# Redesigning a minibinder against a betaproteobacterial oxidoreductase

The target is an oxidoreductase from Betaproteobacteria, possibly a single domain of it.

Target sequence: MPELILNGAVVADTFVRIAEVDDLAQLPVDQDVLAPLSVWQAMPERLIDRAGRRGLLLAPDADPTQAQPFFSRLDVIAVEFPSMVDGRGFSLAYLLRTRLGWRGELRAVGPLLRDQLQMLARVGFDAMSLREGQDLHAALSSLRDFSAPYQGSADEARPLFARASLESSHV

Starting binder: GIEELLEEFFKYMFDFFKKNKDIKFTPEEKKRLFKLMWKFIELLMKIAEEEDDDDDDEELEDELREVMIDFFDFFDQVKKRNNQ

Computed backbone of the complex, before any changes:
């Protein structure tokens, strides 16, 4: 079972990506499924009537306003990052979170680097896959490093991962 | 204002990557791009925190224009190198 980082923990990724509605016939009815916008627009009942969790996979050039009619039926929105240098997914996350009101799980999928986890979290992703070969537990340990003995107070952070930066003990 | 600029910038980003799917970045260009992305993300969060009822913030609008120009200049430089 592949893994991803979700809400600061390494968990199993139970979602299978489909390309077309006919792909559903080959899957258990309780399989968690990520379907493209075209499937959701064409035959949403085929996804809604399943026992598994339902997800929407957004291509990097998608219009996220077209996802909005399905928000009440979605468990996950996943945003595809074609490469580590393609920044369109950050714009999609911003729009989904701040303009369209998506409050569910927001997942970044693609060949992302450890150094990008902070950016992803900052803009509102709570689930992340990394480039193959990355150690998810090591990457997660970097993100969780708020062990400074004194934080002063409860400012900021919102586990925002300013931590993965090389923080000197004093500056 | 800010909403129109953001919409314009997002459209630019979408069009750029749609048209330049095979563009390659050098290690130095990746480093610069990550710094620009961080600057952009922090600005987005600042805009998100500033509430719509005070959306006539000229300082924030000027910051956004600066970030947009930095991205335009950077991507133009990368395109020129890739087309050479």
């Amino acid at each position: 079972m592949p893994e991803l980082i979700l809400n600061g923990a390494v968990v199993a990724d139970t979602f299978v990506r489909i390309a077309e509605v006919d792909d559903l016939a080959q899957l258990p009815v309780d399989q968690d499924v990520l379907a493209p916008l075209s499937v959701w627009q064409a035959m949403p009942e085929r996804l809604i009537d399943r026992a598994g969790r339902r997800g929407l996979l957004l291509a990097p050039d998608a219009d996220p306003t077209q996802a909005q009619p399905f928000f009440s039926r979605l468990d996950v929105i996943a945003v595809e990052f074609p490469s580590m240098v393609d920044g369109r997914g950050f714009s999609l996350a911003y729009l989904l979170r701040t303009r369209l009101g998506w409050r569910g799980e927001l997942r970044a999928v693609g060949p992302l680097l450890r150094d990008q986890l902070q950016m992803l979290a900052r803009v509102g992703f709570d689930a992340m896959s990394l480039r193959e070969g990355q150690d998810l537990h090591a990457a997660l340990s970097s993100l969780r490093d708020f062990s400074a003995p004194y934080q002063g107070s409860a400012d900021e952070a919102r586990p925002l991962f300013a931590r993965a930066s090389l923080e000197s003990s004093h500056v | 204002g800010i909403e129109e600029l953001l919409e314009e910038f997002f459209k630019y980003m979408f069009d750029f990557f749609k048209k330049n799917k095979d563009i390659k970045f050098t290690p130095e260009e990746k480093k610069r791009l990550f710094k620009l992305m961080w600057k952009f993300i922090e600005l987005l969060m600042k805009i998100a925190e500033e509430e719509d009822d005070d959306d006539d913030d000229e300082e924030l609008e000027d910051e956004l224009r600066e970030v947009m120009i930095d991205f335009f200049d950077f991507f133009d430089q990368v395109k020129k190198r890739n087309n050479q």

All structures and binding effects described here are predicted by computation, not measured in a laboratory.

## F to Q at position 14, D to E at position 56

Predicted binding is much stronger, and this mutant becomes the running best. In the binder's first helix, Q14 lies against the target's R88, as F14 did. A polar amide may suit that charged neighbor better than a ring does. Position 56, in the third helix, makes no lasting contact either way. The contacts alone don't explain so large a gain.

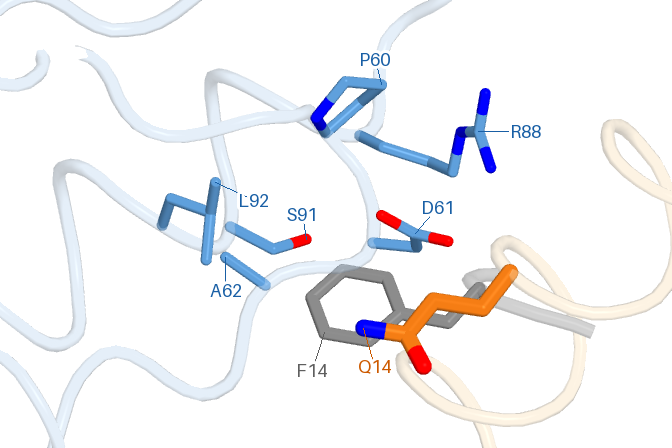
F to Q at position 14 near the target's P60, D61 and R88, with the old side chain gray, the new one orange and target residues blue. These views use one predicted model apiece and draw its polar contacts as dashes; the text counts only contacts that most of the models share.

## F to S at position 34, F to Y at 40, L to F at 44, E to M at 49

This mutant's predicted binding is much weaker. It has no reliable placement on the target, so its contacts are unknown. In the running best, F34 in the second helix covers the target's M84, Q116 and M119, and L44 meets the target's Y94. Serine would give up much of that cover and phenylalanine might crowd Y94, but neither is tested alone.

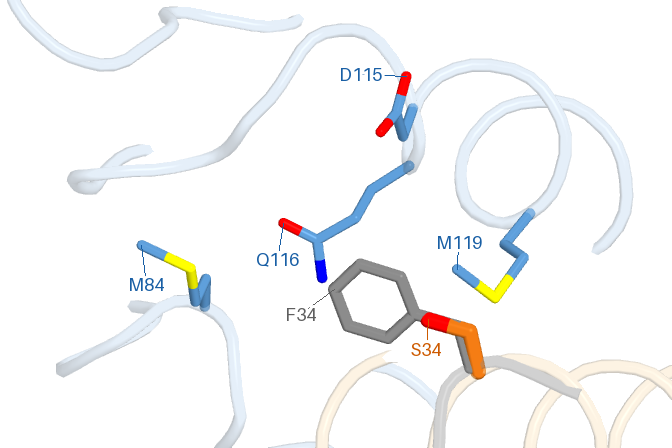
F to S at position 34, overlaid on the earlier pose, with the target's M84, Q116 and M119.

## M to N at position 37, W to Q at 38, M to V at 45, E to N at 49

Predicted binding is stronger, and all four second-helix replacements carry forward. N37 keeps the contact M37 had with the target's F90 and adds a hydrogen bond to the backbone of V85. N49 bonds to the backbone of the target's R158.

The other two shrink: Q38 keeps the target's M119 but loses Q118 and R122, while V45 keeps R122 but loses V123. Well-placed polar groups may be worth more here than bulk, though the credit belongs to the set.

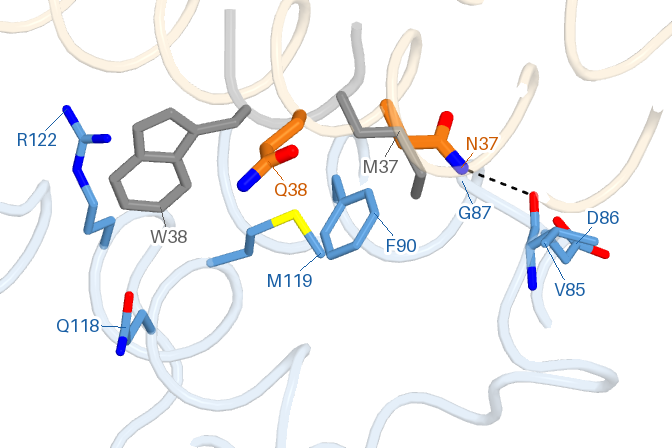
M to N at position 37 and W to Q at 38, with the target's V85, F90, M119 and R122.

## E to D at position 7, F to Y at 17, I to V at 41

The result is stronger predicted binding and a new running best. E7 had no lasting partner, but the shorter D7 forms a salt bridge with the target's R99. The binder's E3 also gains hydrogen bonds with R99 and Y94. Y17 still meets the target's D86 and R88, and V41 still meets F90 and M119, so the polar network around R99 is a plausible source of the gain.

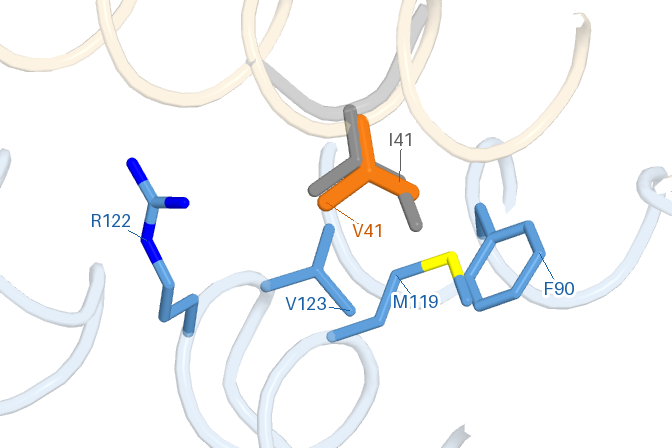
I to V at position 41, with the target's F90, M119, R122 and V123.

## F to L at position 40, I to L at 47

Predicted binding hardly moves, and the running best stays. Like F40, L40 only grazes the target's G87 and S91. L47 sits more fully against the target's Y94, and the binder's L44 reaches V123, but the extra nonpolar contact brings no net benefit.

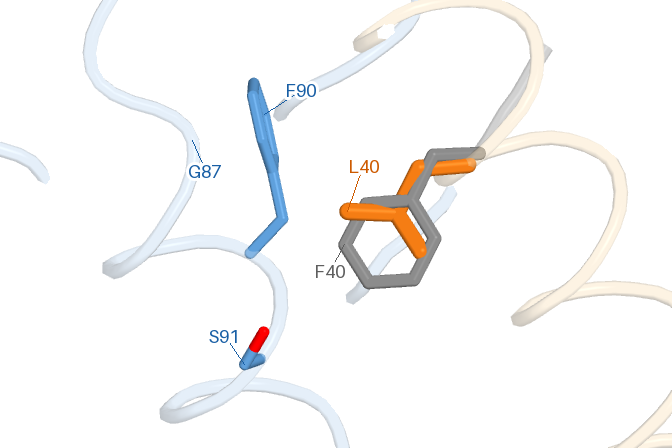
F to L at position 40, with the target's G87, F90 and S91.

## Y to Q at position 17, F to I at 34

These replacements leave predicted binding about the same and are not kept. Q17 retains the target's R88 but loses D86. I34 shifts from the target's D115, Q116 and M119 to M84 and V85, perhaps trading one useful patch for another. Neither ring appears essential.

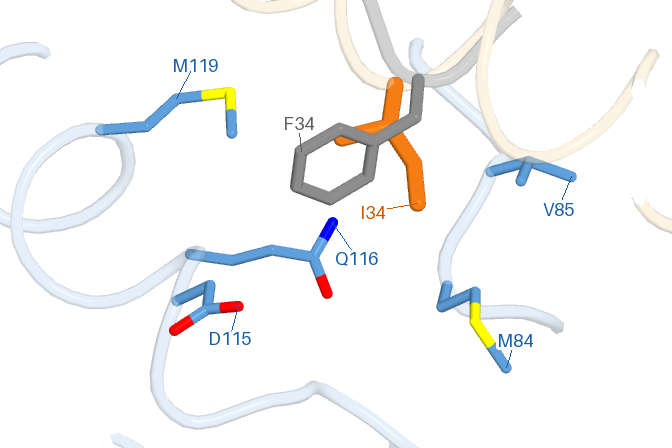
F to I at position 34, with the target's M84, V85, Q116 and M119.

## L to F at position 6, Y to Q at 17, F to E at 40

Predicted binding is far weaker. This comes despite new contacts: F6 spreads from the target's Y94 onto S91 and L95, Q17 hydrogen-bonds to R88, and E40 to S91. Meanwhile, the binder's E3 and F10 lose interactions with Y94.

Q17 was tolerated in the previous mutant, which points toward the other two. Partly burying the charge of E40 could cost more than one hydrogen bond repays.

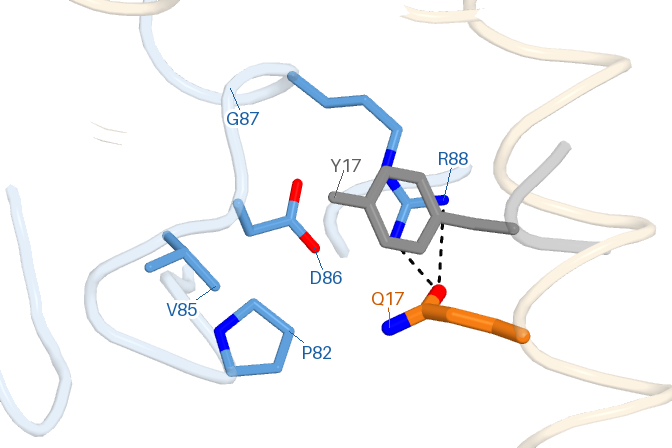
Y to Q at position 17, with the target's D86, G87 and R88.

## F to M at position 10, E to Q at 51, M to K at 68

There is no clear change in predicted binding, so none of these carries forward. Flexible, nonpolar M10 covers the same target residues as F10: S91, Y94 and L95. Q51, in a binder loop, just brushes Y94, and position 68 stays off the interface.

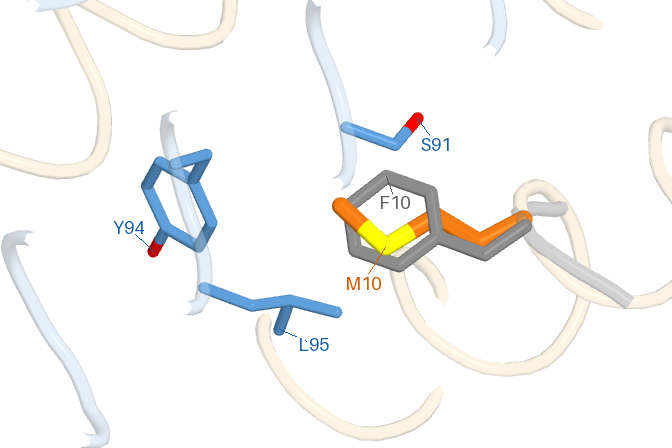
F to M at position 10, with the target's S91, Y94 and L95.

## D to E at position 7, Y to K at 17, L to V at 44

Here predicted binding is much weaker, and no dependable complex emerges. The replacements disturb three sites at once: the salt bridge from D7 to the target's R99, Y17's contact with D86 and R88, and L44's contact with F90 and Y94. The cause can't be assigned to any one of them.

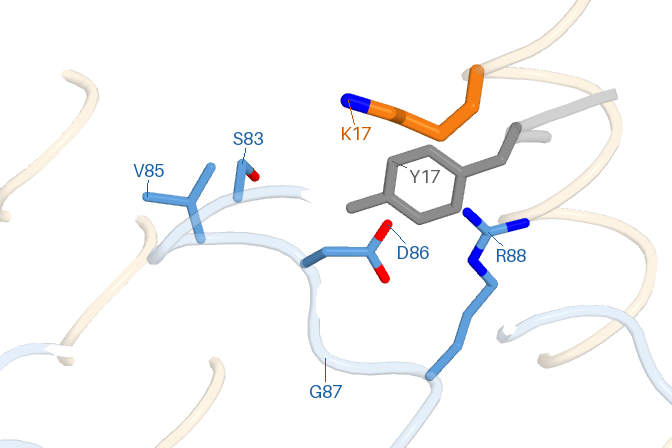
Y to K at position 17, with the target's V85, D86 and R88.

## D to W at position 7, Q to L at 38, V to F at 41, L to W at 44

Much weaker predicted binding follows, with the binder's placement uncertain. Tryptophan cannot form D7's salt bridge to the target's R99, and L38 removes an amide beside M119. V41 and L44 both already touch the target's F90, so two large rings may overfill that space.

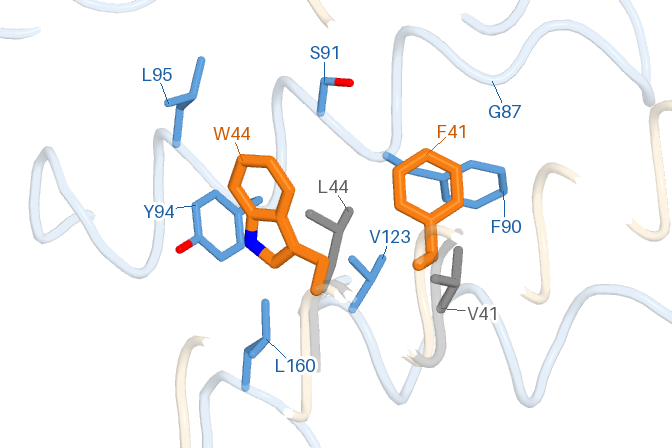
V to F at position 41 and L to W at 44, overlaid on the earlier pose, with the target's F90, Y94 and V123.

## K to T at position 30, V to I at 41, E to K at 42

Predicted binding matches the running best, which stays. T30 touches the target's V85 more lightly than K30 did, and I41 meets F90 and M119 just as valine does. Position 42 only skims the target's R122, which may be why reversing its charge is tolerated.

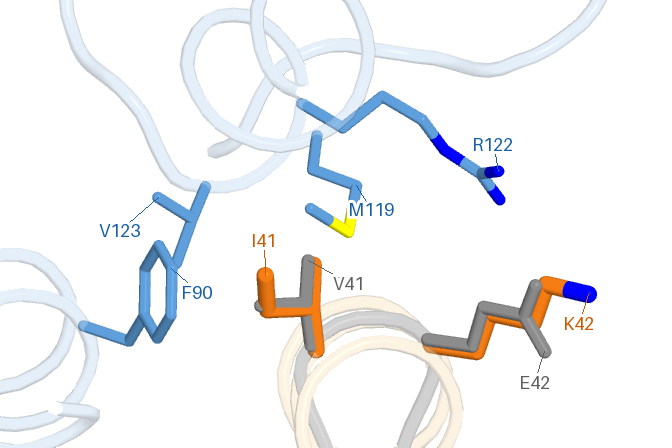
V to I at position 41 and E to K at 42, with the target's F90, M119 and R122.

## F to H at position 10, F to Y at 40, V to I at 45, N to R at 49

The mutant is about level in predicted binding and is set aside. H10 and Y40 both hydrogen-bond to the target's S91, R49 bonds to the backbone of D155, and I45 stays against R122. But H10 leaves the target's Y94 and L95 for R88 and L92, so polar gains may merely offset lost nonpolar contact.

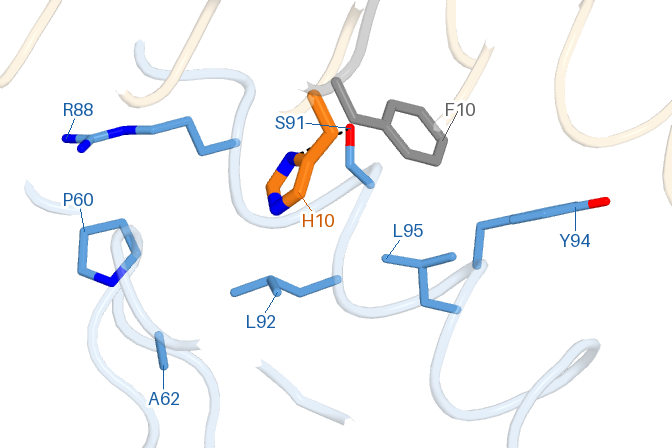
F to H at position 10, with the target's R88, S91, L92, Y94 and L95.

## Y to R at position 17, N to Y at 49

Predicted binding is essentially unchanged, and neither replacement is kept. R17 gains a salt bridge with the target's D86 and a hydrogen bond to the backbone of V85, but also brings positive charge close to R88. These effects may cancel. Y49 lies along the target's R158 and L160 and bonds to nearby backbone, without an overall gain.

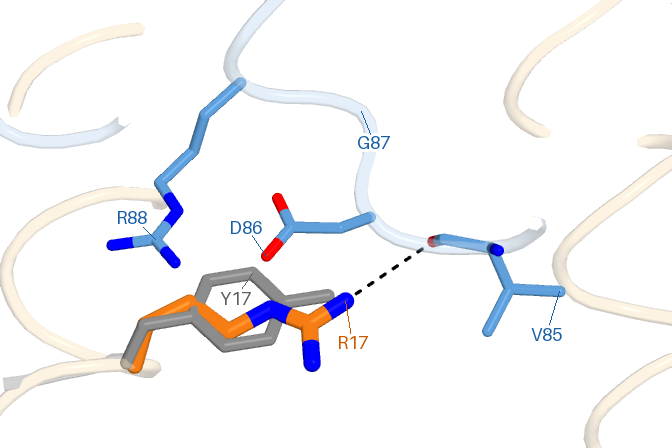
Y to R at position 17, with the target's V85, D86 and R88.

## L to E at position 6, L to R at 33, L to V at 44, E to K at 51

Predicted binding is weaker, and the binder docks differently. Position 6 leaves the target's Y94 for M84, V85 and a salt bridge with R131. Position 33 moves from V85 to F146, and position 44 from F90 and Y94 to V85 and G87. K51 lands near the target's like-charged R88. Putting charges in place of two interface leucines plausibly undermines the original arrangement.

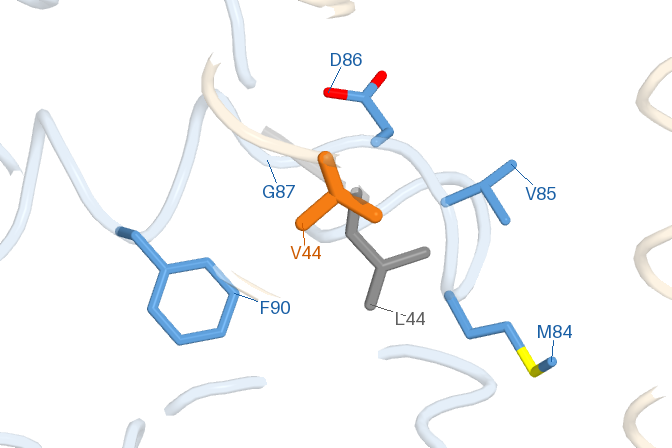
L to V at position 44, with the old binder overlaid on the new pose, near the target's V85, G87 and F90.

## L to F at position 6, M to Q at 13, F to L at 40, L to V at 44

Little changes in predicted binding, and the running best holds. F6 adds contact with the target's S91 and L95, and Q13, unlike M13, hydrogen-bonds to G87 and S91. L40 stays peripheral. On the other side of the ledger, V44 loses the target's F90, and the binder's E3 loses its salt bridge to R99.

F6 and V44 are thus tolerable in this combination, which adds to the suspicion that E40 did the earlier damage.

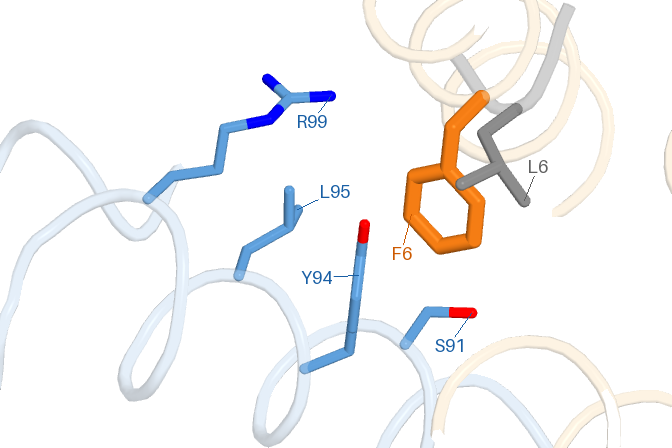
L to F at position 6, with the target's S91, Y94, L95 and R99.

## K to A at position 30, Q to A at 38, F to L at 74

Predicted binding holds steady, and the mutant is not adopted. The alanines retain only faint contact, A30 with the target's V85 and A38 with M119, suggesting that the longer side chains contribute little. Position 74 is off the interface.

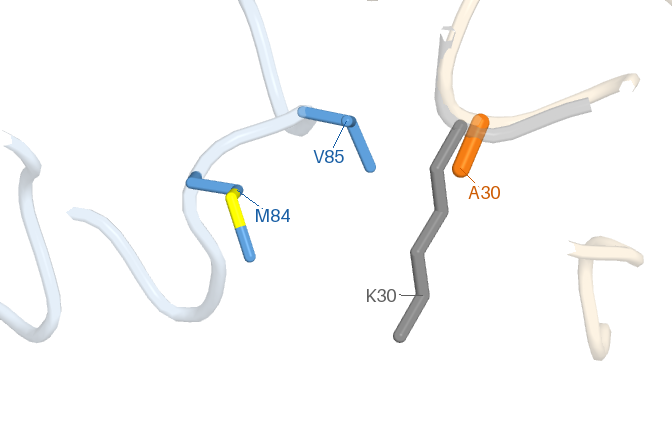
K to A at position 30, with the target's M84 and V85.

## E to D at position 4, F to I at 10, Y to F at 17, E to D at 42

This set makes no real difference to predicted binding and is dropped. D42 gains a salt bridge with the target's R122, while I10 loses Y94 and the binder's Q14 loses its contacts with P60 and D61. F17 meets the target's D86 and R88 as tyrosine does, so the hydroxyl seems dispensable. Position 4 has no lasting partner.

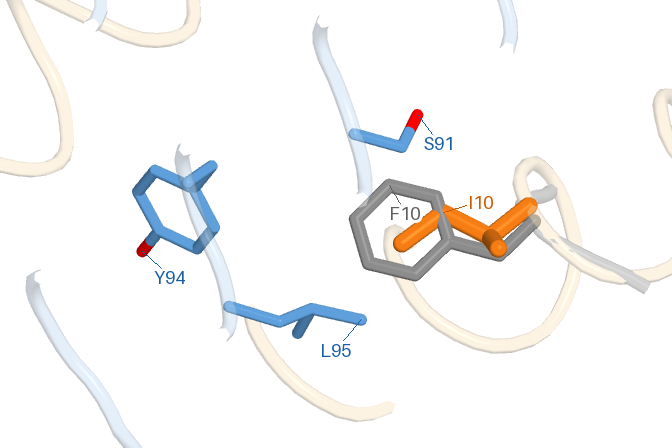
F to I at position 10, with the target's S91, Y94 and L95.

## F to I at position 10, L to M at 33, I to V at 47, I to G at 69

Predicted binding stays where it was, as does the running best. I10 again keeps the target's S91 and L95 but loses Y94, while V47 gains contact with that tyrosine, possibly compensating. M33 rests on the target's V85 as leucine did, though the binder's F25 slips off it. Position 69 makes no lasting target contact.

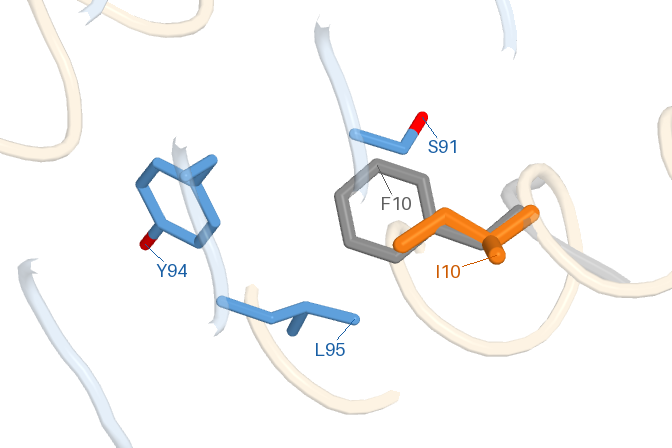
F to I at position 10 in this mutant, beside the target's S91, Y94 and L95.

## The final design and what the target wants

The best design overall comes from the fourth mutant. It carries D7, Q14, Y17, N37, Q38, V41, V45, N49 and E56, with a confidently modelled interface and much stronger predicted binding than the start.

Final binder: GIEELLDEFFKYMQDFYKKNKDIKFTPEEKKRLFKLNQKFVELLVKIANEEDDDDEDEELEDELREVMIDFFDFFDQVKKRNNQ

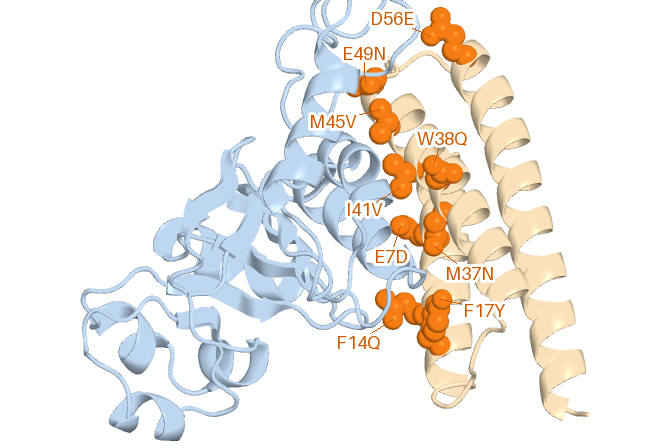
The final complex, with the target pale blue, the binder pale orange and side chains that differ from the start as orange spheres.

The predictions favor two binder helices with a nonpolar center and well-placed polar partners. On the first helix, L6 and F10 cover the target's Y94 region, with M or I tolerated at position 10. Acidic E3 and D7 engage the target's R99, and Q14 hydrogen-bonds to the backbone of P60. Position 17, beside the target's D86 and R88, accepts Y, F, Q or R.

On the second helix, they favor nonpolar side chains at 33 and 34, near the target's V85 and M119, and an amide at 37 to bond with the backbone of V85. Modest aliphatic residues at 41, 44 and 45 suit the target's F90, Y94, M119 and R122. Positions 30, 38, 42 and 49 are more forgiving.

The changes to avoid are charges at binder positions 6, 33 and 40, large rings at 41 and 44, serine at 34, and losing D7. Each appears in a mutant with weaker predicted binding, though always alongside other replacements. Extra contacts alone are a poor guide, since several mutants add hydrogen bonds or salt bridges with no predicted gain.